Stepwise mutations in a 63-residue minibinder against an AraC family transcriptional regulator

The target is an AraC family transcriptional regulator from Pseudomonadota; the sequence modelled may be only one domain of it.

Target sequence: QLYGGNAALLEGFFEQQLQRCGRAAMVNRLFEVVMIQVLRQLMEGGEMRGGLFAGLGHPRLRLALVAMHEAPAQSWTLEDLAEVAGMSRSVFAASFREAMGTTPGQYLQGWRVGLAQQALRQGRPLKRIADDVGYGSEAALSRAFKAHTGQSPREWRGQARAGAG

Starting binder: PTAAEILQDIKQFTPDKANELARKLRSGEISTLGNFLQFVADMKEQFIALMNDRLDAMEAEAQ

Backbone model:
């Protein structure tokens, strides 16, 4: 019932959607199928056993990951995240490192910088981005961004703008 | 192109992107949910562009 085993069903769906829906809606539905099949191939190849996906599969660590993802601007401490996970601080730190390959603080920094990169591509002001992702100033965002990417946000945005033309 | 040919493009697109994602997960280029979501957004844009190009060609041939 996934993409690879359902080629005939997918072809029928494609033809039906061209007749019943606008192109954009059809293409979006087809992308959902593509995404499911990409994830299936990764699971079958073992690529989802470690790191991010292992943490999302861990019932207690998932609670902390979701908390950080939903409220990236919150001043999360190790103790806060451990409490969300229902674990002692030392057990949480060890479990998170084992599953994720990094610390919760480094993970949160990467998440915040990733959000900042997306916001920079959308042309949002640096001051607004810093506030939205949890840094108290453009300077704080710039330090974390540079630590993660090797470039300041202005340098990174300049390259993206130059590449777009 | 026919509907079957466009479906073949979809069948080729999927393993290519899965292999690319697997490589980036192994290398650490994708290590956070944000990295992953950006890859998904880029993949979606690429898929939409492919599909629009192929559907435009199919409609032109039908005229």

Everything below, structures and effects alike, was worked out by computer from modelled interfaces, and nothing was measured at the bench.

The first mutation is L21M, and the predicted binding call is: unchanged relative to the starting design. Leu21 is in the binder's helix 1 and rests against the target's Leu42. Met21 does the same. Elsewhere the binder's Met51 picks up the target's Phe14, while the binder's Asp42 loses its salt bridge with the target's Arg121. Swapping one flexible greasy side chain for another of similar size probably changes little here. The starting design stays the working design.

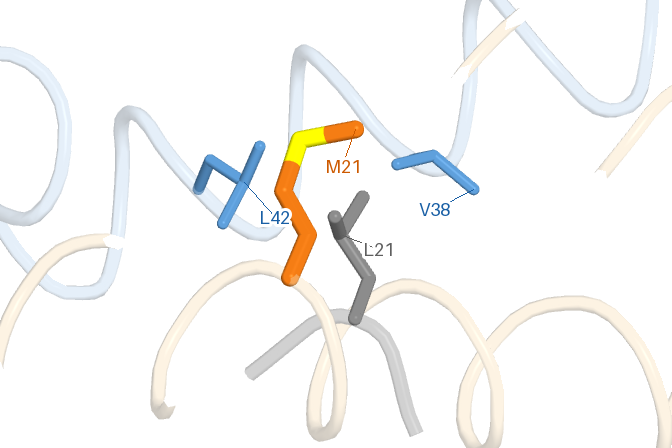
Close-up of L21M, with the old side chain in gray, the new one in orange and the target's Val38 and Leu42 in blue. Throughout, dashed lines are the polar contacts of just the one model drawn; the text follows the consensus of the predictions, so the two can differ.

Applied to the starting design, L55F is predicted to be binding-neutral. Leu55 sits towards the end of helix 2, against the target's Arg23 and Met26. Phe55 keeps both and also reaches the target's Leu18 and Val27. The larger aromatic ring finds more to touch, but the extra contact doesn't show up as a predicted gain, and the contacts don't say why. Leu55 stays for now.

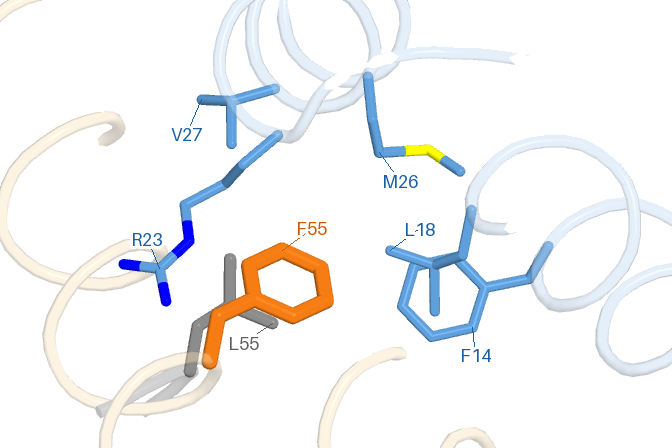
Close-up of L55F, with the target's Phe14, Leu18, Arg23, Met26 and Val27.

Honestly, the G34Y mutant looks like an improvement in the predictions. Gly34 is near the start of helix 2 and has no side chain to offer, so it only grazes the target's Trp111. Tyr34 lies against Trp111, Gly114 and Gln117. The binder's Asp42 loses its salt bridge with the target's Arg121 in this model, yet the balance is still favorable. My reading is that an aromatic side chain suits a surface that presents a tryptophan. G34Y is carried forward into the working design.

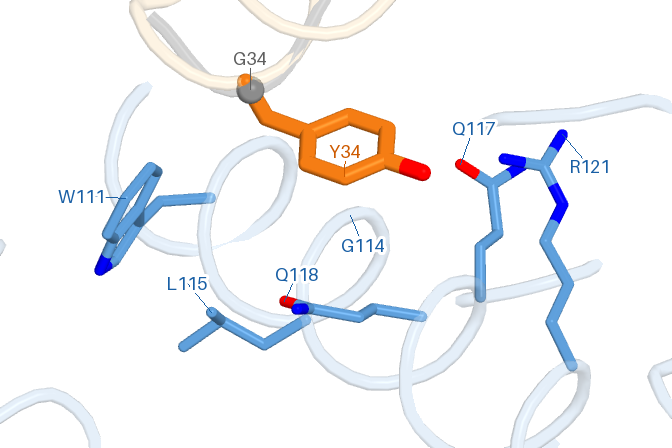
Close-up of G34Y, with the target's Trp111, Gly114, Leu115, Gln117, Gln118 and Arg121.

The T32L/K44L variant is likely to bind the target far less avidly than the working design, going by the model. Thr32 is in the loop between the helices, touching the target's Tyr107 and Gly110. Lys44 is in helix 2, against the target's Phe31. With both turned into leucine, the model no longer settles on a reliable placement for the complex, so there are no new contacts to interpret. One possible reason is that two polar positions become greasy at once, but the pair was only tried together, so neither mutation can be blamed alone. Both are dropped.

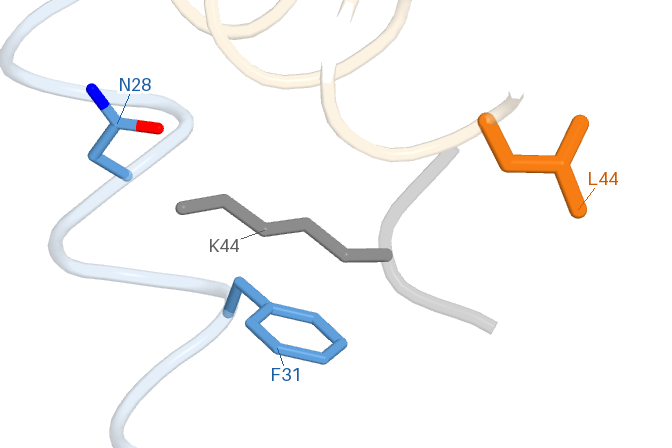
Close-up of K44L, the variant laid onto the earlier design's pose, with the target's Asn28 and Phe31.

Adding R26T/M43N to the binder should make binding much weaker, according to the prediction. Arg26, in helix 1, forms a salt bridge with the target's Glu47. Met43, in helix 2, is buried against the target's Phe31 and Met35. Thr26 has no charge to pair with Glu47, and Asn43 puts a polar group where the target offers greasy side chains. Either loss could plausibly hurt, and the model can't place this variant with any confidence. The step doesn't separate the two, and the working design keeps Arg26 and Met43.

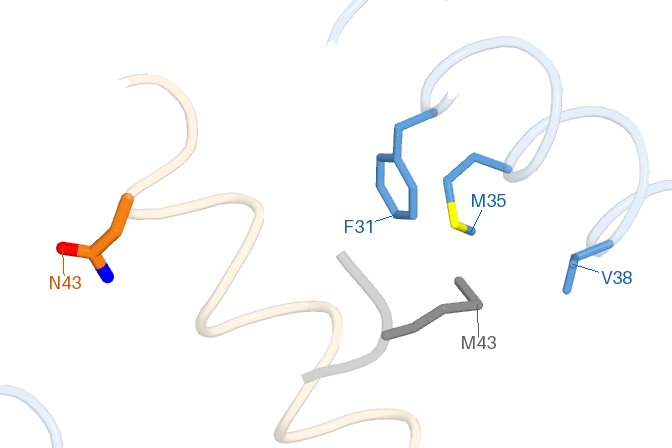
Close-up of M43N, the variant laid onto the earlier design's pose, with the target's Phe31, Met35 and Val38.

Predicted binding of the target after L7F remains comparable. Leu7 is in helix 1 and touches the target's Leu10 and Glu11. Phe7 holds on to Leu10 but lets go of Glu11. Both side chains are hydrophobic, which probably explains why either one does the job against Leu10. Leu7 stays in the working design.

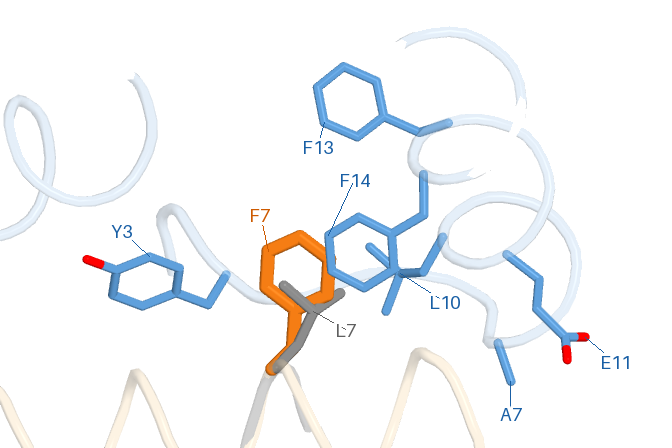
Close-up of L7F, with the target's Tyr3, Ala7, Leu10, Glu11, Phe13 and Phe14.

L55F comes round again, this time on the design that carries Tyr34, and the predicted binding call is: improved relative to the working design. Leu55 now touches the target's Phe14, Arg23 and Met26. Phe55 touches Phe14, Leu18, Arg23 and Val27, and the binder's Ala3 gains contact with the target's Glu11. A bigger aromatic side chain plausibly fills this greasy patch better. Why the same mutation was neutral before Tyr34 arrived isn't clear from the contacts, so treat the benefit as dependent on the background. L55F is carried forward.

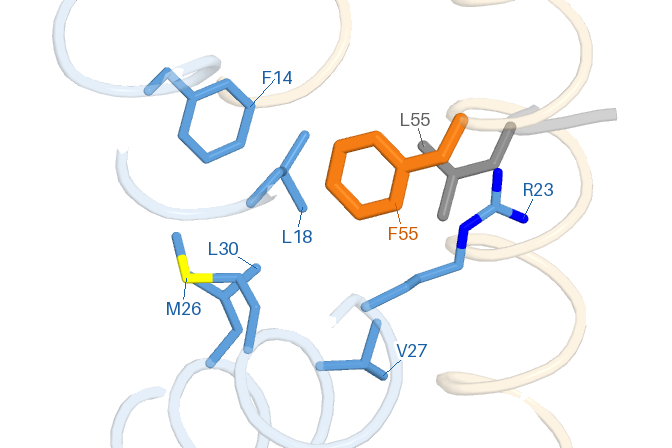
Close-up of L55F on the design with Tyr34, with the target's Phe14, Leu18, Arg23, Met26, Val27 and Leu30.

Applied to the working design, A3W/Y34R is predicted to disfavor binding strongly. Ala3, early in helix 1, touches the target's Glu11 and Phe14. Trp3 keeps those and adds contact and a hydrogen bond with the target's Glu15. At position 34, Tyr touches the target's Trp111, Gly114 and Gln118 and hydrogen-bonds to Arg121, whereas Arg34 keeps only Trp111. Putting a positive charge near the target's Arg121 is a likely part of the problem. Further off, the binder's Ile6 loses the target's Phe14, and the backbone hydrogen bonds from the binder's Leu33 to Tyr107 and Asn52 to Arg23 disappear. The two mutations arrived together, so Trp3 may share the blame. Neither is kept.

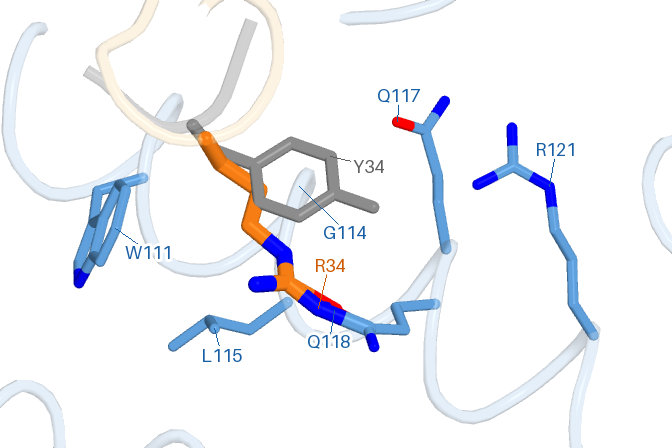
Close-up of Y34R, with the target's Trp111, Gly114, Leu115, Gln117, Gln118 and Arg121.

Honestly, the N19Q/E59I mutant looks like a wash in the predictions. Asn19 in helix 1 hydrogen-bonds to the target's Gln41, and Gln19 makes no lasting contact. Glu59 near the end of helix 2 forms a salt bridge with the target's Arg23, and Ile59 only grazes that residue. The binder's Ile6 also loses the target's Phe14. Two polar links vanish with no net predicted cost, perhaps because both are exposed enough for water to make up the difference. The working design keeps Asn19 and Glu59.

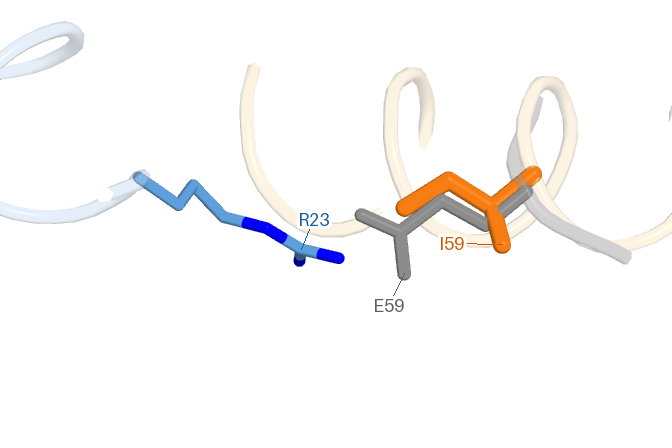
Close-up of E59I, with the target's Arg23.

The L25F/F55M variant is likely to bind the target far less avidly than the working design, the model suggests. Leu25 in helix 1 touches the target's Leu42 and Phe53, and Phe25 keeps both while adding Glu47. Phe55 touches the target's Phe14, Leu18, Arg23 and Val27. Met55 gives up Phe14 and Leu18 and gains Met26. Losing the aromatic ring at 55 would fit the drop, but Phe25 could equally be too bulky for its spot, and nothing here separates them. The design keeps Leu25 and Phe55.

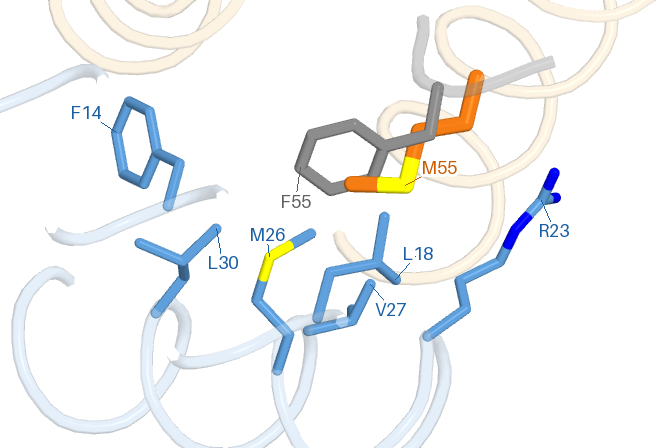
Close-up of F55M, with the target's Phe14, Leu18, Arg23, Met26, Val27 and Leu30.

Adding L33I/M43F to the binder should make binding much weaker, again as a prediction. Leu33 opens helix 2 against the target's His69 and Trp111, and its backbone hydrogen-bonds to Tyr107. Ile33 keeps Trp111 and gains Leu52 but loses His69 and the backbone hydrogen bond. Phe43 keeps the target's Phe31 and Met35 and adds Val34. Several helix 1 contacts also go: the binder's Phe13 with Val34, Asn19 with Gln41 and Leu25 with Leu42. Changes in side-chain shape probably disturb how the helices sit, though which mutation does it can't be told. Both are rejected.

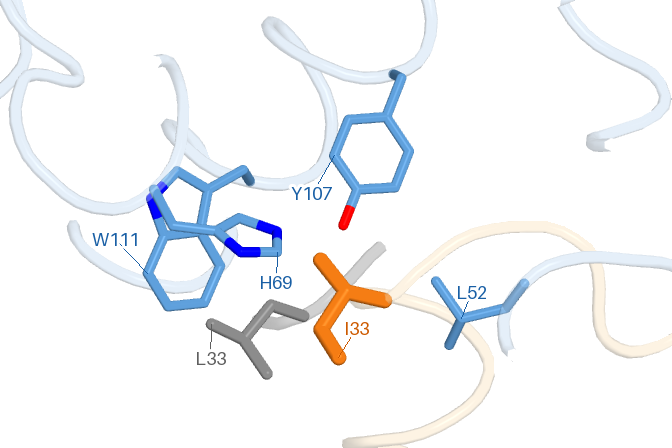
Close-up of L33I, with the target's Leu52, His69, Tyr107 and Trp111.

Predicted binding of the target after N35E/Q38D improves. Both residues are in helix 2. Asn35 has no lasting contact with the target, and Glu35 hydrogen-bonds to the target's His148. Gln38 only grazes the target's Arg121, and Asp38 forms a salt bridge with it. Negative side chains are a sensible match for this positively charged arginine and nearby histidine. The pair was tested as a unit, so the gain belongs to both together. Both are carried forward, and the working design now has Tyr34, Glu35, Asp38 and Phe55.

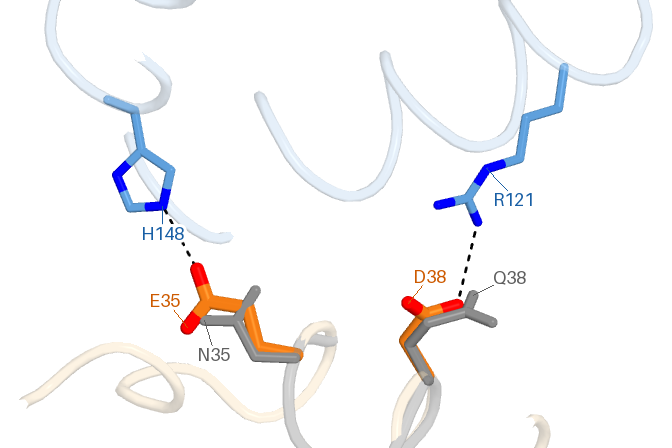
Close-up of N35E and Q38D, with the target's Arg121 and His148.

For A18L, the predicted binding call is: much weakened relative to the working design. Ala18 is in helix 1, against the target's Val38 and Gln41. Leu18 swaps Val38 for Leu42 while holding Gln41. Nearby, the binder's Thr14 loses the target's Gln37, and Asn19 loses its hydrogen bond to Gln41. This is a single mutation, so the predicted loss is its own, and the likeliest reason is that there isn't room for a side chain much larger than alanine. Ala18 stays.

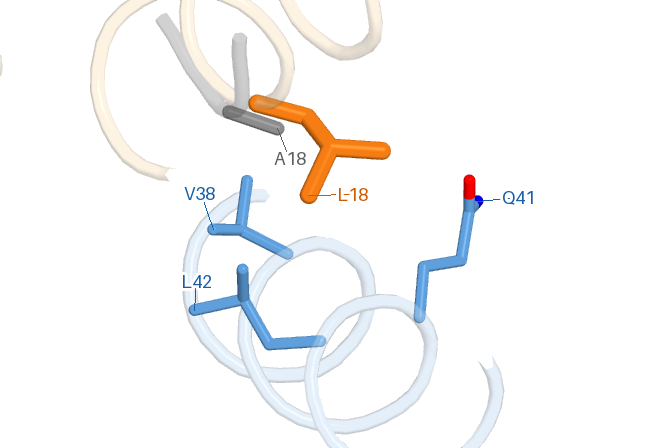
Close-up of A18L, with the target's Val38, Gln41 and Leu42.

Applied to the working design, Y34G is predicted to disfavor binding strongly. Tyr34 now touches the target's Trp111, Gly114 and Gln118, and its side chain hydrogen-bonds to Arg121 and to the backbone of Gly114. Gly34 merely grazes Gly114 and Gln117. The binder's Leu37 moves onto Trp111 and Gly114, but Thr32 loses Tyr107 and Gly110, and Leu33 loses His69. Removing the whole side chain leaves little to replace those contacts. It is also the reverse of the earlier G34Y change, and the two predictions agree. Tyr34 stays.

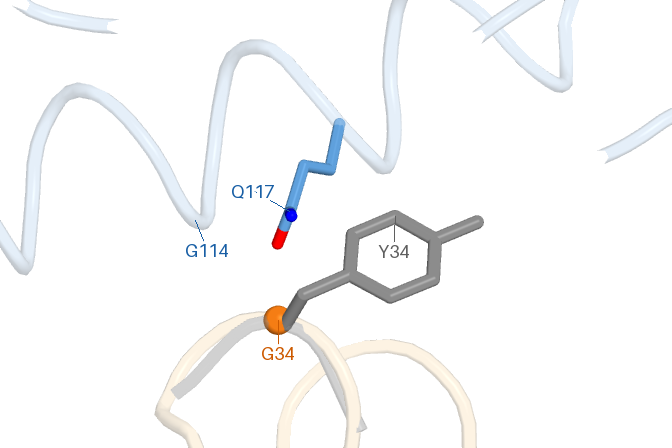
Close-up of Y34G, the old binder laid onto the new pose, with the target's Gly114 and Gln117.

Honestly, the K44Y/F47W mutant looks like a step backward in the predictions. Lys44 in helix 2 touches the target's Phe31, and Tyr44 adds contact and a hydrogen bond with Asn28. Phe47 sits among the target's Val27, Leu30, Phe31 and Val34. Trp47 keeps the last three and trades its contact with Val27 for a hydrogen bond to that residue's backbone. Helix 1 contacts shift too, with the binder's Ile10 moving from Leu30 to Val34 and Thr14 from Val34 to Val38. New hydrogen bonds don't rescue the pair, perhaps because the extra bulk pushes the helices out of register. The two aren't separated, and both are dropped.

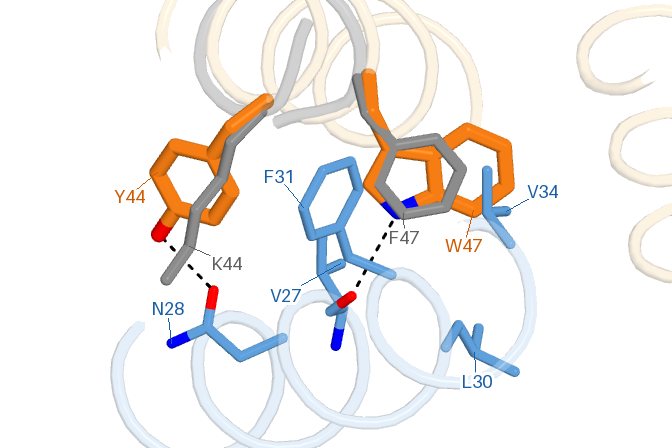
Close-up of F47W and K44Y, with the target's Val27, Asn28, Leu30, Phe31 and Val34.

The N19S/Y34H variant is likely to bind the target far less avidly than the working design, as modelled. Ser19 only grazes the target's Gln41, where Asn19 makes a hydrogen bond. His34 keeps Trp111, Gly114 and the hydrogen bond to the backbone of Gly114, but loses Gln118 and the hydrogen bond to Arg121. Histidine is smaller than tyrosine and may simply fall short. Losing the Asn19 link was tolerated in the N19Q/E59I step, which makes position 34 the likelier culprit, though this pair doesn't prove it. The working design is unchanged.

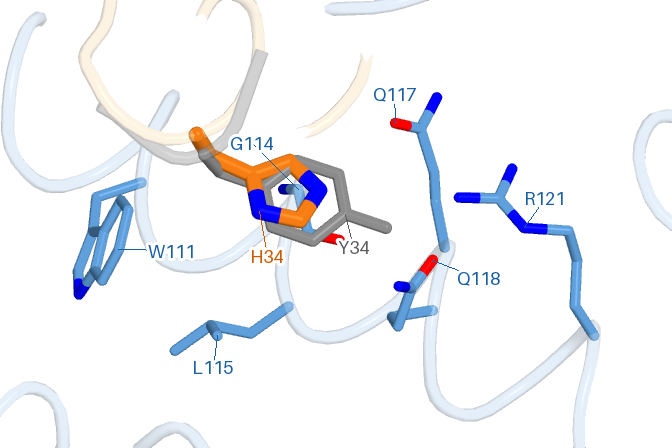
Close-up of Y34H, with the target's Trp111, Gly114, Leu115, Gln117, Gln118 and Arg121.

Adding R26N/F47M to the binder should make binding much weaker, by the same kind of prediction. Arg26 pairs with the target's Glu47 through a salt bridge, and Asn26, with no charge, only grazes it. Met47 keeps the target's Val27, Leu30 and Phe31 but loses Val34. The binder's Ile10 also loses Leu30, and Asn52 loses its backbone hydrogen bond to Arg23. A lost charge pair and a lost aromatic ring are both reasonable suspects, and the step can't choose between them. Arg26 and Phe47 stay.

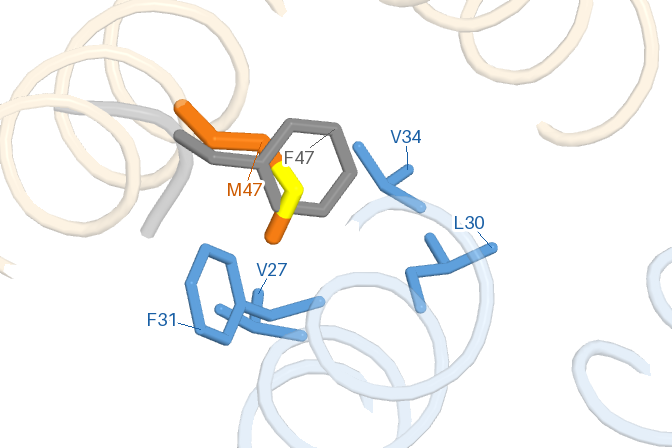
Close-up of F47M, with the target's Val27, Leu30, Phe31 and Val34.

Predicted binding of the target after T14M deteriorates. Thr14 in helix 1 touches the target's Val34 and Gln37. Met14 keeps both and adds Val38, while the binder's Ile10 loses the target's Leu30. So the mutated residue gains contact and the design still gets worse in the prediction. The longer side chain probably crowds the space between helix 1 and the target. Thr14 stays.

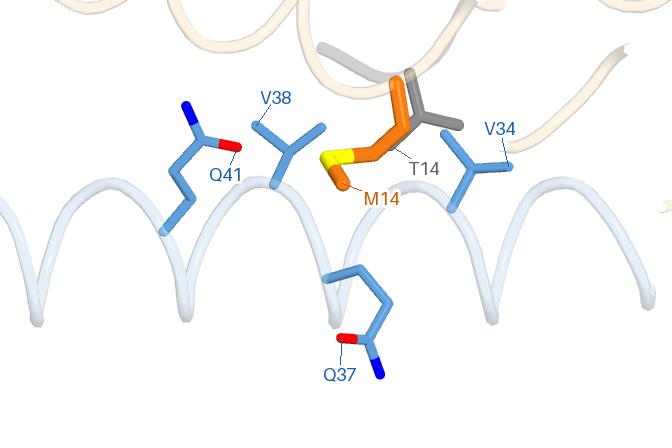
Close-up of T14M, with the target's Val34, Gln37, Val38 and Gln41.

For D38E/E59D, the predicted binding call is: unchanged relative to the working design. Glu38 keeps the salt bridge with the target's Arg121, and Asp59 keeps the one with the target's Arg23. The binder's Asn52 loses its backbone hydrogen bond to Arg23, with no visible penalty. Aspartate and glutamate carry the same charge, which is probably what counts at these two places. The working design stands as it was.

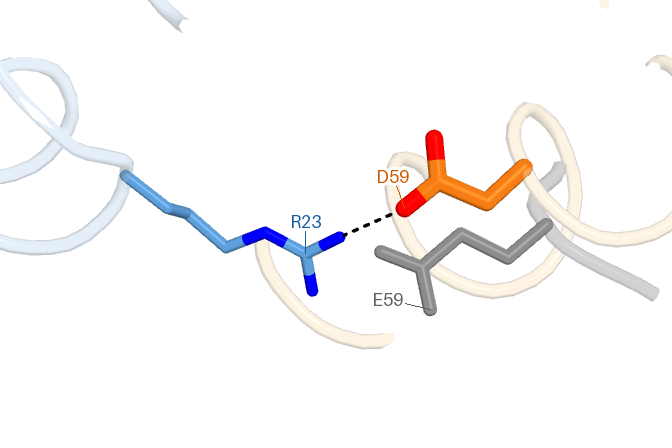
Close-up of E59D, with the target's Arg23.

The best design overall is therefore the start plus G34Y, L55F, N35E and Q38D, and it is predicted to bind far better than the starting binder.

Final binder: PTAAEILQDIKQFTPDKANELARKLRSGEISTLYEFLDFVADMKEQFIALMNDRFDAMEAEAQ

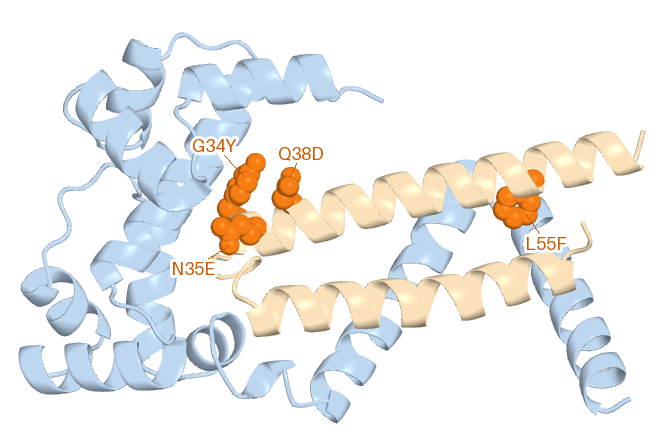
The whole final complex, with the target in pale blue, the binder in pale orange and the side chains that differ from the start as orange spheres.

So what does this target want from a binder? The predictions favor a tyrosine at position 34, set against the target's Trp111 and Gly114 and within reach of Arg121. Glycine there is clearly worse in the models, and arginine and histidine both appear in variants that do much worse, each alongside a second mutation. Close by, acidic side chains at 35 and 38 suit the target's His148 and Arg121. They were added as a pair, and at 38 glutamate seems to serve as well as aspartate.

The other center is greasy. Phe47 and Met43 of the binder sit over the target's Val27, Leu30, Phe31, Val34 and Met35, and every replacement tried at either position came in a losing pair. That is a reason to leave them alone, not proof that each is essential. Phenylalanine at 55 is favored over the target's Phe14, Leu18, Arg23, Met26 and Val27, but only once Tyr34 is in place.

Along helix 1, keep small side chains where the helix runs close to the target: alanine at 18 and threonine at 14, since larger ones there are predicted to hurt even when they touch more. Arg26 is worth keeping for its charge pairing with the target's Glu47, with the caveat that it was only ever changed alongside another residue. Positions 7 and 21 accept another hydrophobic side chain, and the polar links from 19 and 59 look expendable, at least when both go to Gln19 and Ile59. The general warning is to avoid adding bulk in tight spots, positive charge beside Arg121, or polar groups over the greasy patch, and not to assume that more contacts mean a better predicted binder.